# Fitting a minibinder to a Mov34/MPN/PAD-1 family protein

This site on a Mov34/MPN/PAD-1 family protein from Micrococcaceae poses a problem of mixed chemistry. Its strands display aromatic and aliphatic side chains close to arginines, so a partner must cover a greasy surface without stranding the neighbouring charges.

Target sequence: MRTLLTVWLAPTVWPTLTAEASRVAPRETGGVLLGWRAGQRIYITEAIGPGPHAAHGQTTFVPDADWQAERIAELYERSGRRLAYLGDWHTHPGGSPVPSEADRATLSTIAAYEPARCPRPVMGILGQPDGEEWRLQCHIFTPGTTLRRERVKRAQIIAIPSEDELQS

The starting binder, 84 residues long: LEKLYILDTDVDDDDDDDDNLLDKLLLKFLLEFLKARDKGGPPSLDDLEKSLYDAFKEHFKDDDNEDIKEEIENFVRMLKLLYR

Modelled complex:
């Protein structure tokens, strides 16, 4: 039985996440992760930011949901309708990329929200534990069974390099 | 490369050797593809898919491993979307 979960990031994803995280630090920001899932591999191909009317605080973040919905629909059509909601991402500016209890509760809530059709959502957290470089952890909600409790599993992350990163 | 993130997890890892090998093989072939592409002579993605399958088949000696074939196909589909 496979128990290791792997998240692959398309080349544009990491730059998108860090640019948005840096844009509003030390305030929180976040957004949505899109792509598809194939077995134990999760391919994040798009990351959507907070939207132009999001509210950013030191400990709070409220996304521009209408903008995000329109952006998701646009990306869905451009992908040839092969894109799926995978989960959420957010930042801990100056902090650890480890999920809080509230973050774990959010994952459980997303998993239970039937319209999202995402029973094993991903949460990407960008932290800044040394105050400078962003570091990513991805955690995936694993539903419970009669033999095992539900749990949040940390995933392996493989970031696909851009062509620019290969020209070192 | 900036990084290959292999993060410690709280999961049972004894049954994951085949998945780790596949991820390493996929990354190796991706890097070679991107290097060839940067030099202006990219291999076809169909050739990459075949090479991946042939390489993985040598490790398992099982021509009908449909799970691995499907995972390679999904990986190459991602590349086709990214690198038309």

The binder laid its first and third helices against the site, preceded by a long, acidic N-terminal loop. All structures were computed, and every gain, loss or preservation of binding was judged by calculation rather than measured.

## Lys3→Met/Leu4→Phe

In the binder's loop, Lys3 grazed target Ala159 and Leu4 grazed target Ile158. The mutant was predicted to bind about as well as the starting design, which remained the running best. Its pose was too uncertain to show whether the new hydrophobic side chains found partners.

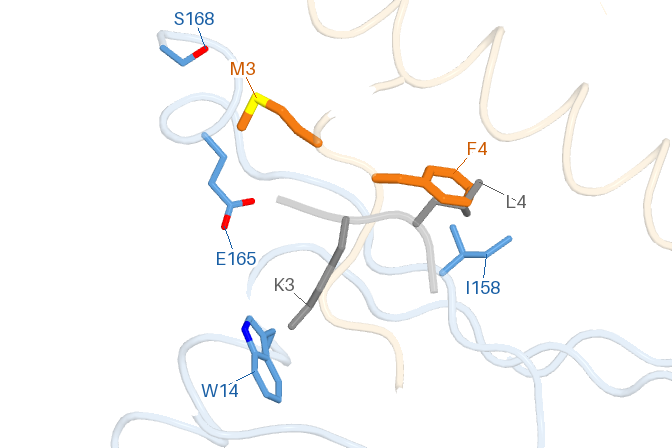
Lys3→Met/Leu4→Phe laid onto the earlier pose near target Trp14 and Ile158, with old side chains gray, new ones orange and target residues blue. Here and below, any dashes link polar atoms that lie close in one sampled model; the description keeps to bonds found in a majority of the models.

## Asp19→Lys

Asp19, in the binder's first helix, formed a salt bridge with target Arg2 and a backbone hydrogen bond to target Arg41. Reversing its charge left predicted binding essentially unchanged. Lysine lost the bridge but kept the backbone bond, suggesting that the bridge contributed little in this design.

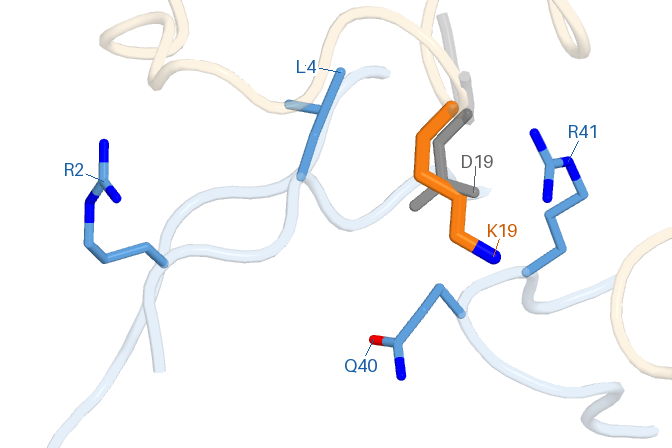
Asp19→Lys beside target Arg2 and Arg41.

## Leu1→Lys/Tyr83→Pro

Binder Leu1 rested on target Leu166, while Tyr83, in the third helix, brushed target Pro11, Ile160, Pro161 and Glu163. This mutant was a poorer predicted binder. No reliable pose emerged; either a lost hydrophobic contact or proline's disturbance of the helix could have been responsible.

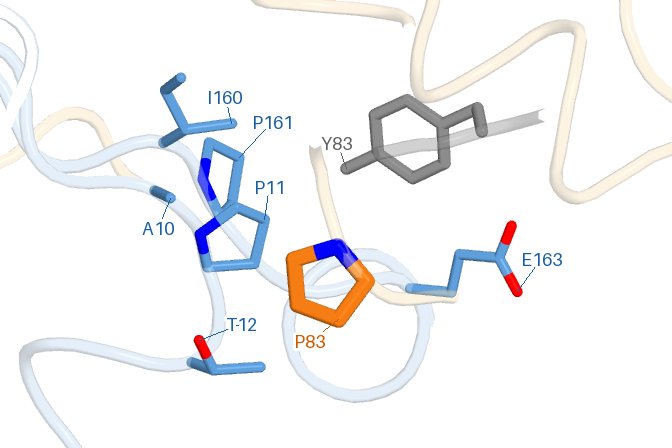
Tyr83→Pro laid onto the earlier pose near target Pro11, Ile160 and Pro161.

## Thr9→Gln/Asp23→Tyr/Leu27→Ile

Binder Thr9, in the loop, touched target Arg154. In the first helix, Asp23 hydrogen-bonded to target Thr6 and Gln156 and paired with Arg41, while Leu27 lay against target Trp8 and Ile158. The mutant was predicted to bind more weakly and could not be placed confidently. Dismantling the aspartate's polar network was a plausible cause, though the other replacements may have contributed.

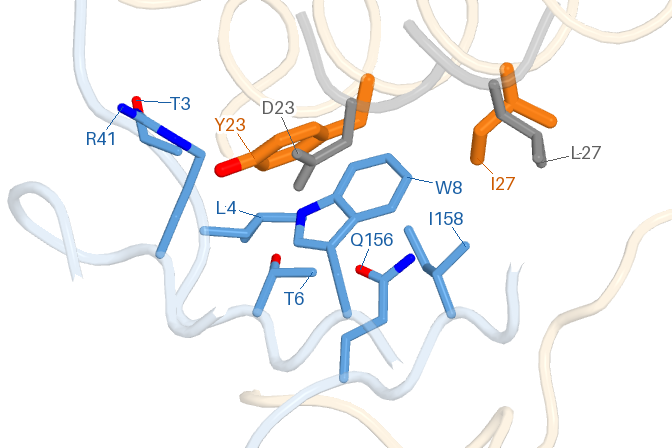
Asp23→Tyr/Leu27→Ile near target Thr6, Trp8, Arg41 and Ile158.

## Phe75→Tyr

Phe75, in the binder's third helix, nestled against target Trp8 and Tyr43. Adding a single hydroxyl made a poorer predicted binder. The pose was uncertain, but this aromatic patch may have offered the hydroxyl neither room nor a partner to repay its loss of water.

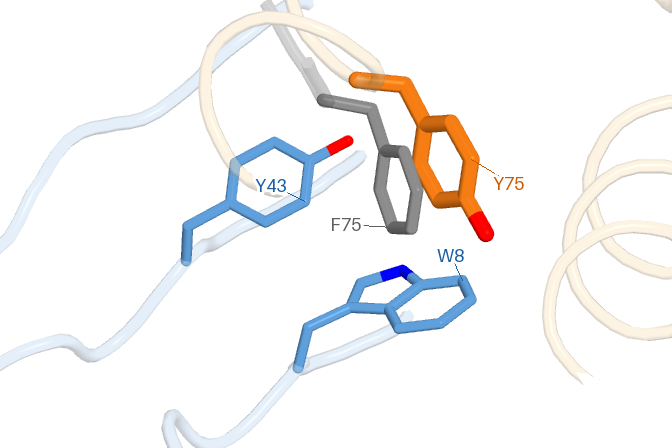
Phe75→Tyr beside target Trp8 and Tyr43.

## Glu2→Lys/Asp16→Glu

In the binder's loop, Glu2 had no lasting contact and Asp16 only skimmed target Met1 and Arg2. Predicted binding held steady. Neither new residue engaged the target consistently, as would be expected of positions left in solvent.

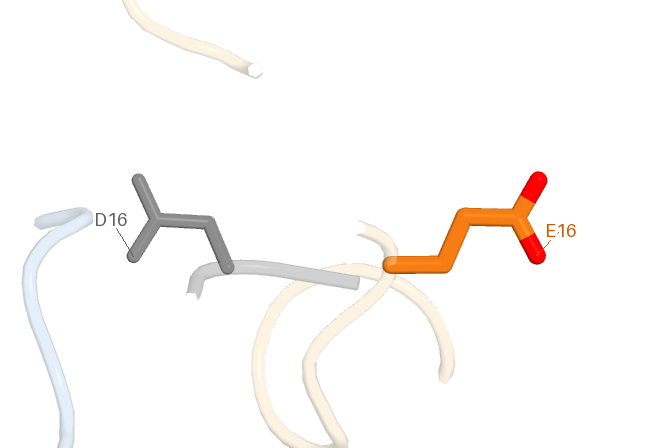
Asp16→Glu, with the old binder laid onto the new pose and no target residue near enough to draw.

## Asn74→Gly

Asn74, in the binder's third helix, leaned on target Ala38. The glycine mutant was predicted to bind more tightly and became the running best. Gly74 made a backbone hydrogen bond to target Trp36, binder Glu70 took up the Ala38 contact, and binder Glu71 reached target Gly39 and the backbone of Gln40. Glycine usually costs helical stability, but removing the side chain probably let this helix settle closer.

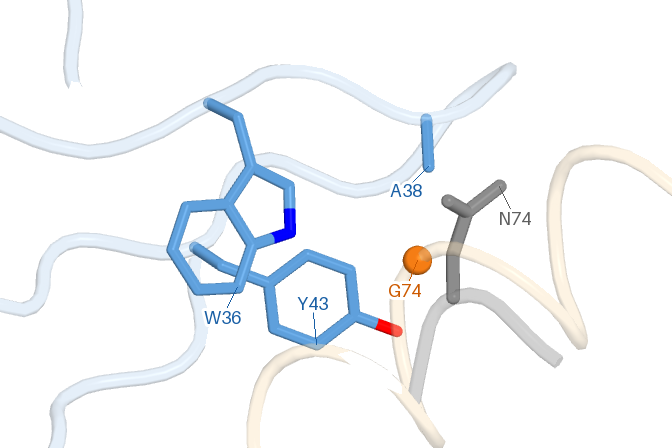
Asn74→Gly near target Trp36, Ala38 and Tyr43.

## Asp16→Glu/Asp19→Phe/Met78→Leu

Binder Asp16 lightly touched target Met1 and Thr3, and Asp19 hydrogen-bonded to target Leu4 and Arg41. Met78, in the third helix, contacted target Trp36, Tyr43 and Ile160. Together the replacements gave a better predicted binder, and all were carried forward.

Glu16 had no stable partner, while Phe19 lay on target Thr3 and Gln40 and kept the backbone bond to Arg41. Leu78 retained target Tyr43 and Ile160. Leucine's less flexible side chain may have suited that hydrophobic patch, but its contribution was not isolated.

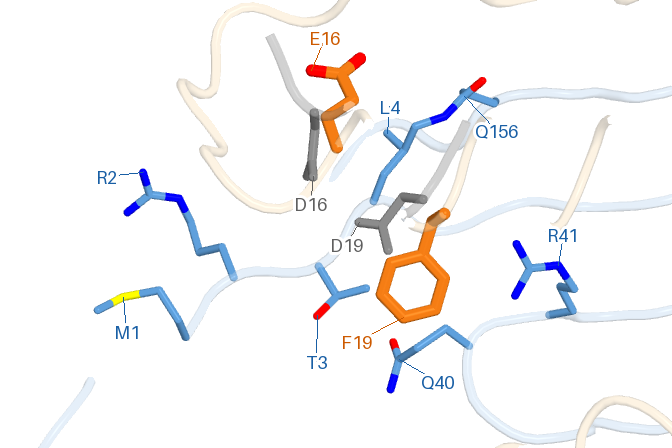
Asp19→Phe/Asp16→Glu near target Thr3, Leu4, Gln40 and Arg41.

## Leu27→Tyr/Gly41→Asn

Binder Leu27 now touched only target Trp8, and the binder's Gly41, in a loop, had no regular contact. Predicted binding tightened, making this mutant the running best. Tyr27 spanned target Trp8, Ile158 and Pro161, and binder Asp23 gained a hydrogen bond to Trp8. Since Asn41 stayed clear of the target, the ring's broader coverage was the likelier explanation, although an effect on the loop could not be excluded.

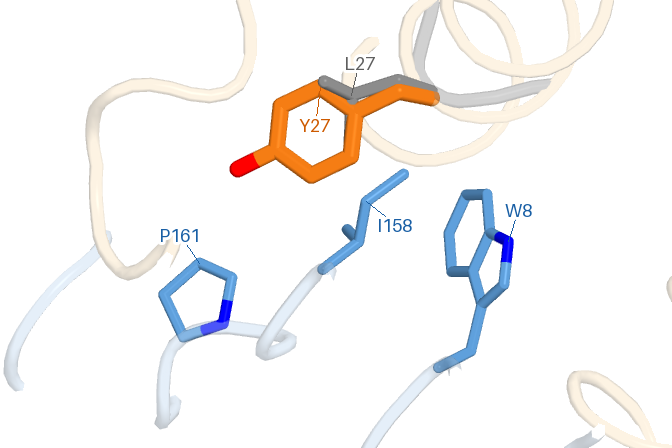
Leu27→Tyr against target Trp8, Ile158 and Pro161.

## Asp8→Asn/Asp23→Gln

Asp8, in the binder's loop, formed a salt bridge with target Arg154 and touched Ile157. Binder Asp23 bridged to target Arg41 and hydrogen-bonded to Thr6 and Trp8. With both acids exchanged for amides, the mutant was predicted to bind more weakly.

Both bridges disappeared. Gln23 hydrogen-bonded only to target Arg41, and binder Leu26 and Tyr27 lost contact with target Trp8. The longer, neutral side chain probably fitted the polar cluster less well, though the lost charge at binder position 8 may also have mattered.

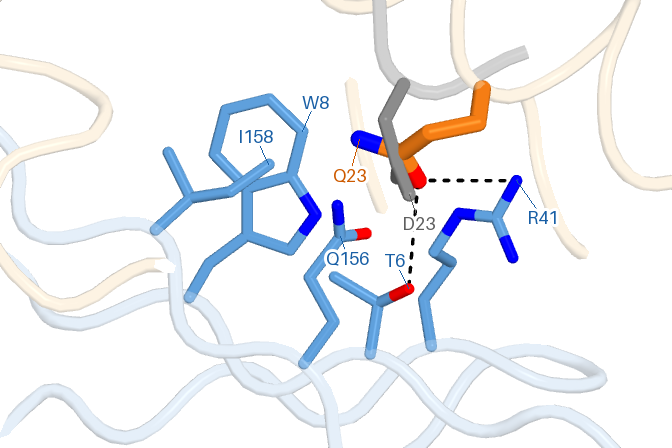
Asp23→Gln among target Thr6, Trp8 and Arg41.

## Phe19→Asp

In the running best, binder Phe19 lay against target Leu4 and Gln156. Restoring aspartate made no appreciable difference to predicted binding, so phenylalanine stayed. Asp19 touched target Leu4 and made a backbone hydrogen bond to Arg41. The ring was apparently dispensable.

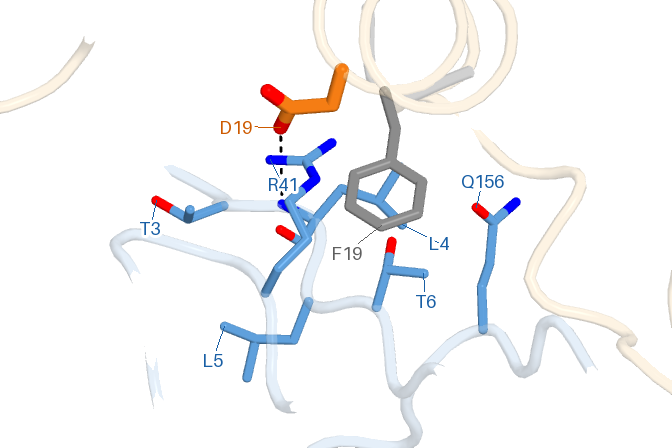
Phe19→Asp near target Leu4, Arg41 and Gln156.

## Lys3→Pro/Phe19→Asp

Here the removal of binder Phe19 from target Leu4 and Gln156 was combined with replacement of Lys3, which had no persistent contact. The mutant was a comparable predicted binder and was set aside. Pro3 remained unengaged, while Asp19 made a salt bridge and a backbone hydrogen bond with target Arg41, perhaps just offsetting the lost packing.

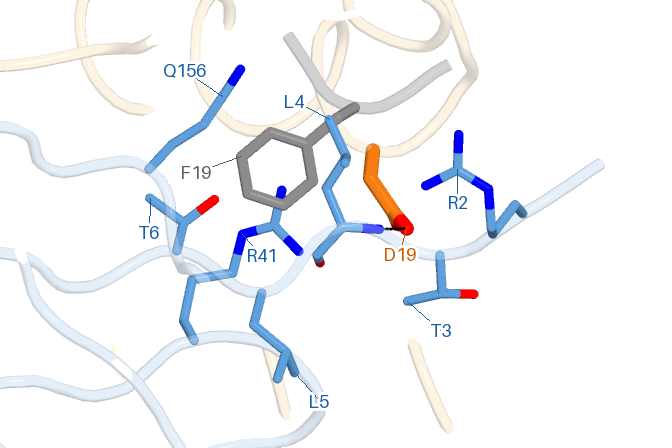
Phe19→Asp near target Arg2, Leu4 and Arg41.

## Tyr5→Asp/Leu26→Met

Tyr5, in the binder's loop, lay on target Ala159 and shared a backbone hydrogen bond with it. Leu26, in the first helix, touched target Trp8. The mutant was a better predicted binder and became the running best.

Asp5 lost its hold on the target, as binder Asp8 did on Arg154 and Ile157. Met26, however, reached both target Trp8 and Arg41, and binder Leu82 gained target Ile160. Improved helix packing may have outweighed the loop contacts, but the two replacements were not separated.

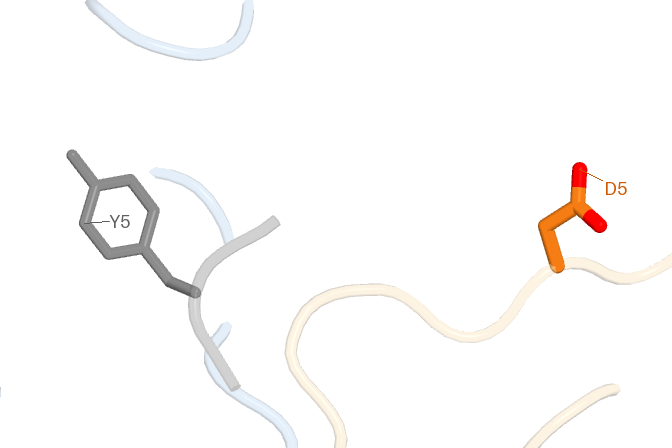
Tyr5→Asp, with the old binder laid onto the new pose and no target residue within drawing range.

## Asp67→Glu

Asp67, in the binder's third helix, made no sustained contact. Lengthening it left predicted binding much the same, and it was not adopted. Glu67 only just reached target Gln40, probably too slight a contact to matter.

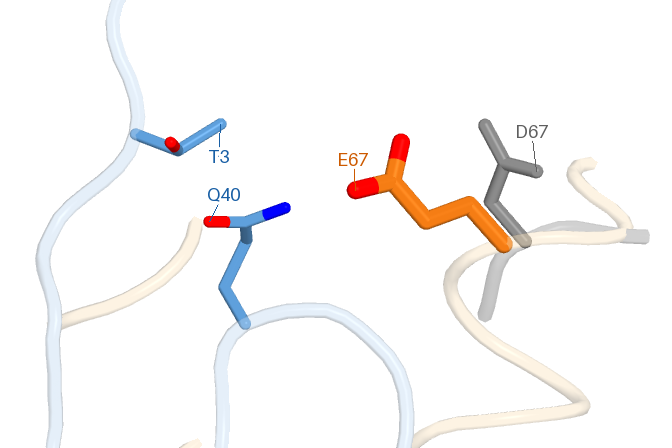
Asp67→Glu near target Thr3 and Gln40.

## Lys3→Pro/Phe19→Asp with Asp5 and Met26 present

This pair was tried again on the updated binder, where Lys3 was still free and Phe19 touched only target Gln156. The mutant was predicted to bind more tightly and took over as the running best.

The pose shifted. Asp19 formed salt bridges with target Arg2 and Arg41, hydrogen-bonded to the backbone of Leu4, and made its own backbone bond to Arg41. Binder Glu71 also gained a bridge to target Arg2 and a backbone bond to Tyr43. Pro3 touched nothing consistently, but may have restricted the loop. Because the same pair had been neutral earlier, its benefit seemingly depended on the intervening replacements.

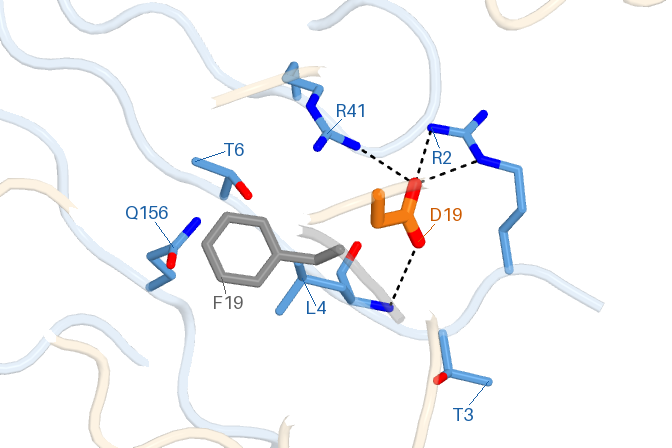
Phe19→Asp beside target Arg2, Leu4 and Arg41.

## Val11→Trp/Leu30→Tyr

Val11, in the binder's loop, contacted target Leu4, and Leu30, in the first helix, contacted target Ile160. Enlarging both produced a poorer predicted binder.

Trp11 found no steady partner. Tyr30 kept target Ile160 and added packing and a hydrogen bond to the backbone of Pro161, but the pose moved. Binder Leu78 lost target Tyr43, Leu82 lost target Ile160, and Arg77 lost its hydrogen bond to target Arg82. The added bulk may have won local contacts at the third helix's expense.

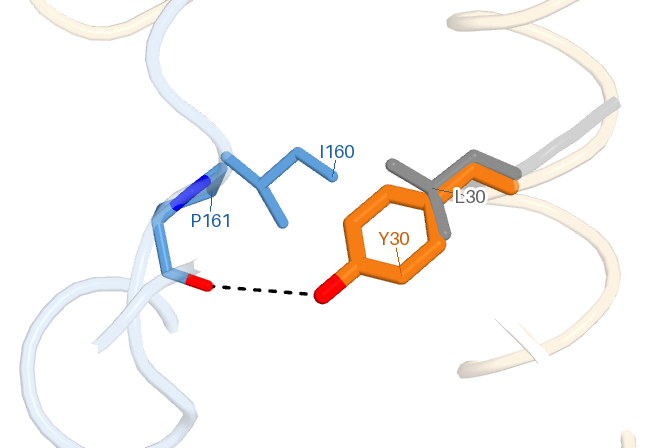
Leu30→Tyr against target Ile160 and Pro161.

## Thr9→His/Val11→Asn

Binder Thr9 no longer had a regular partner, while Val11 touched target Leu4. Predicted binding was about even with the running best, which was retained. Neither new residue held a contact, and binder Asp19 lost its bridge to target Arg2, suggesting that these interactions were individually expendable.

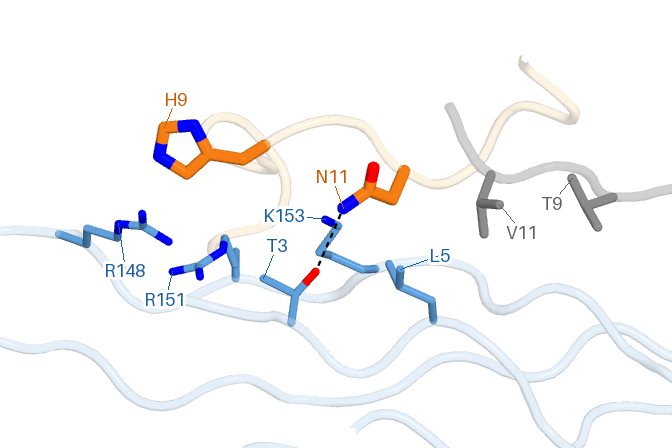
Val11→Asn/Thr9→His near target Thr3, Leu5 and Arg151, with the old binder laid onto the new pose.

## What this target wants from a binder

The best design overall carried Lys3→Pro/Tyr5→Asp/Asp16→Glu/Leu26→Met/Leu27→Tyr/Gly41→Asn/Asn74→Gly/Met78→Leu, with position 19 back at aspartate. It was a far better predicted binder than the start, and its interface was modelled with confidence.

Its sequence: LEPLDILDTDVDDDDEDDDNLLDKLMYKFLLEFLKARDKGNPPSLDDLEKSLYDAFKEHFKDDDNEDIKEEIEGFVRLLKLLYR

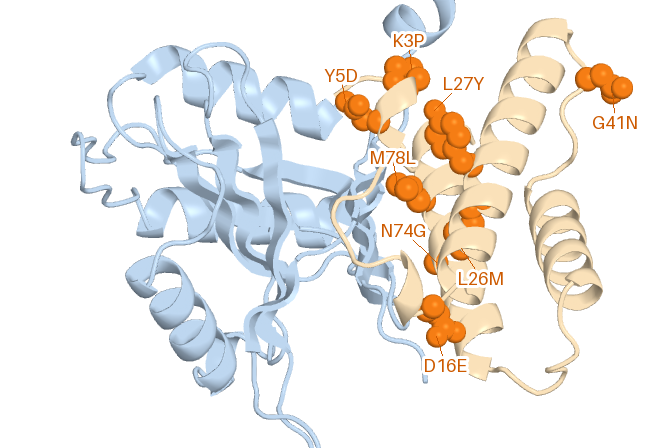
The final complex, with the target pale blue, the binder pale orange and side chains that differ from the start as orange spheres.

The predictions favored two helices covering target Trp8, Tyr43, Ile158, Ile160 and Pro161. On the binder, that meant methionine at 26, tyrosine at 27, phenylalanine at 75 and leucines at 30, 78 and 82. Glycine at 74 appeared to allow a close approach to target Trp36.

Beside this patch, they favored acids. Binder Asp23 linked target Thr6, Trp8, Arg41 and Gln156, while Asp19 and Glu71 met target Arg2 and Arg41, although the preference at 19 depended on context. Much of the N-terminal loop tolerated replacement.

The clearest thing to avoid was a hydroxyl on binder Phe75. Replacing Asp23, enlarging Leu30 and putting proline at 83 were also suspect, though each weakened predicted binding only in mutants carrying other replacements.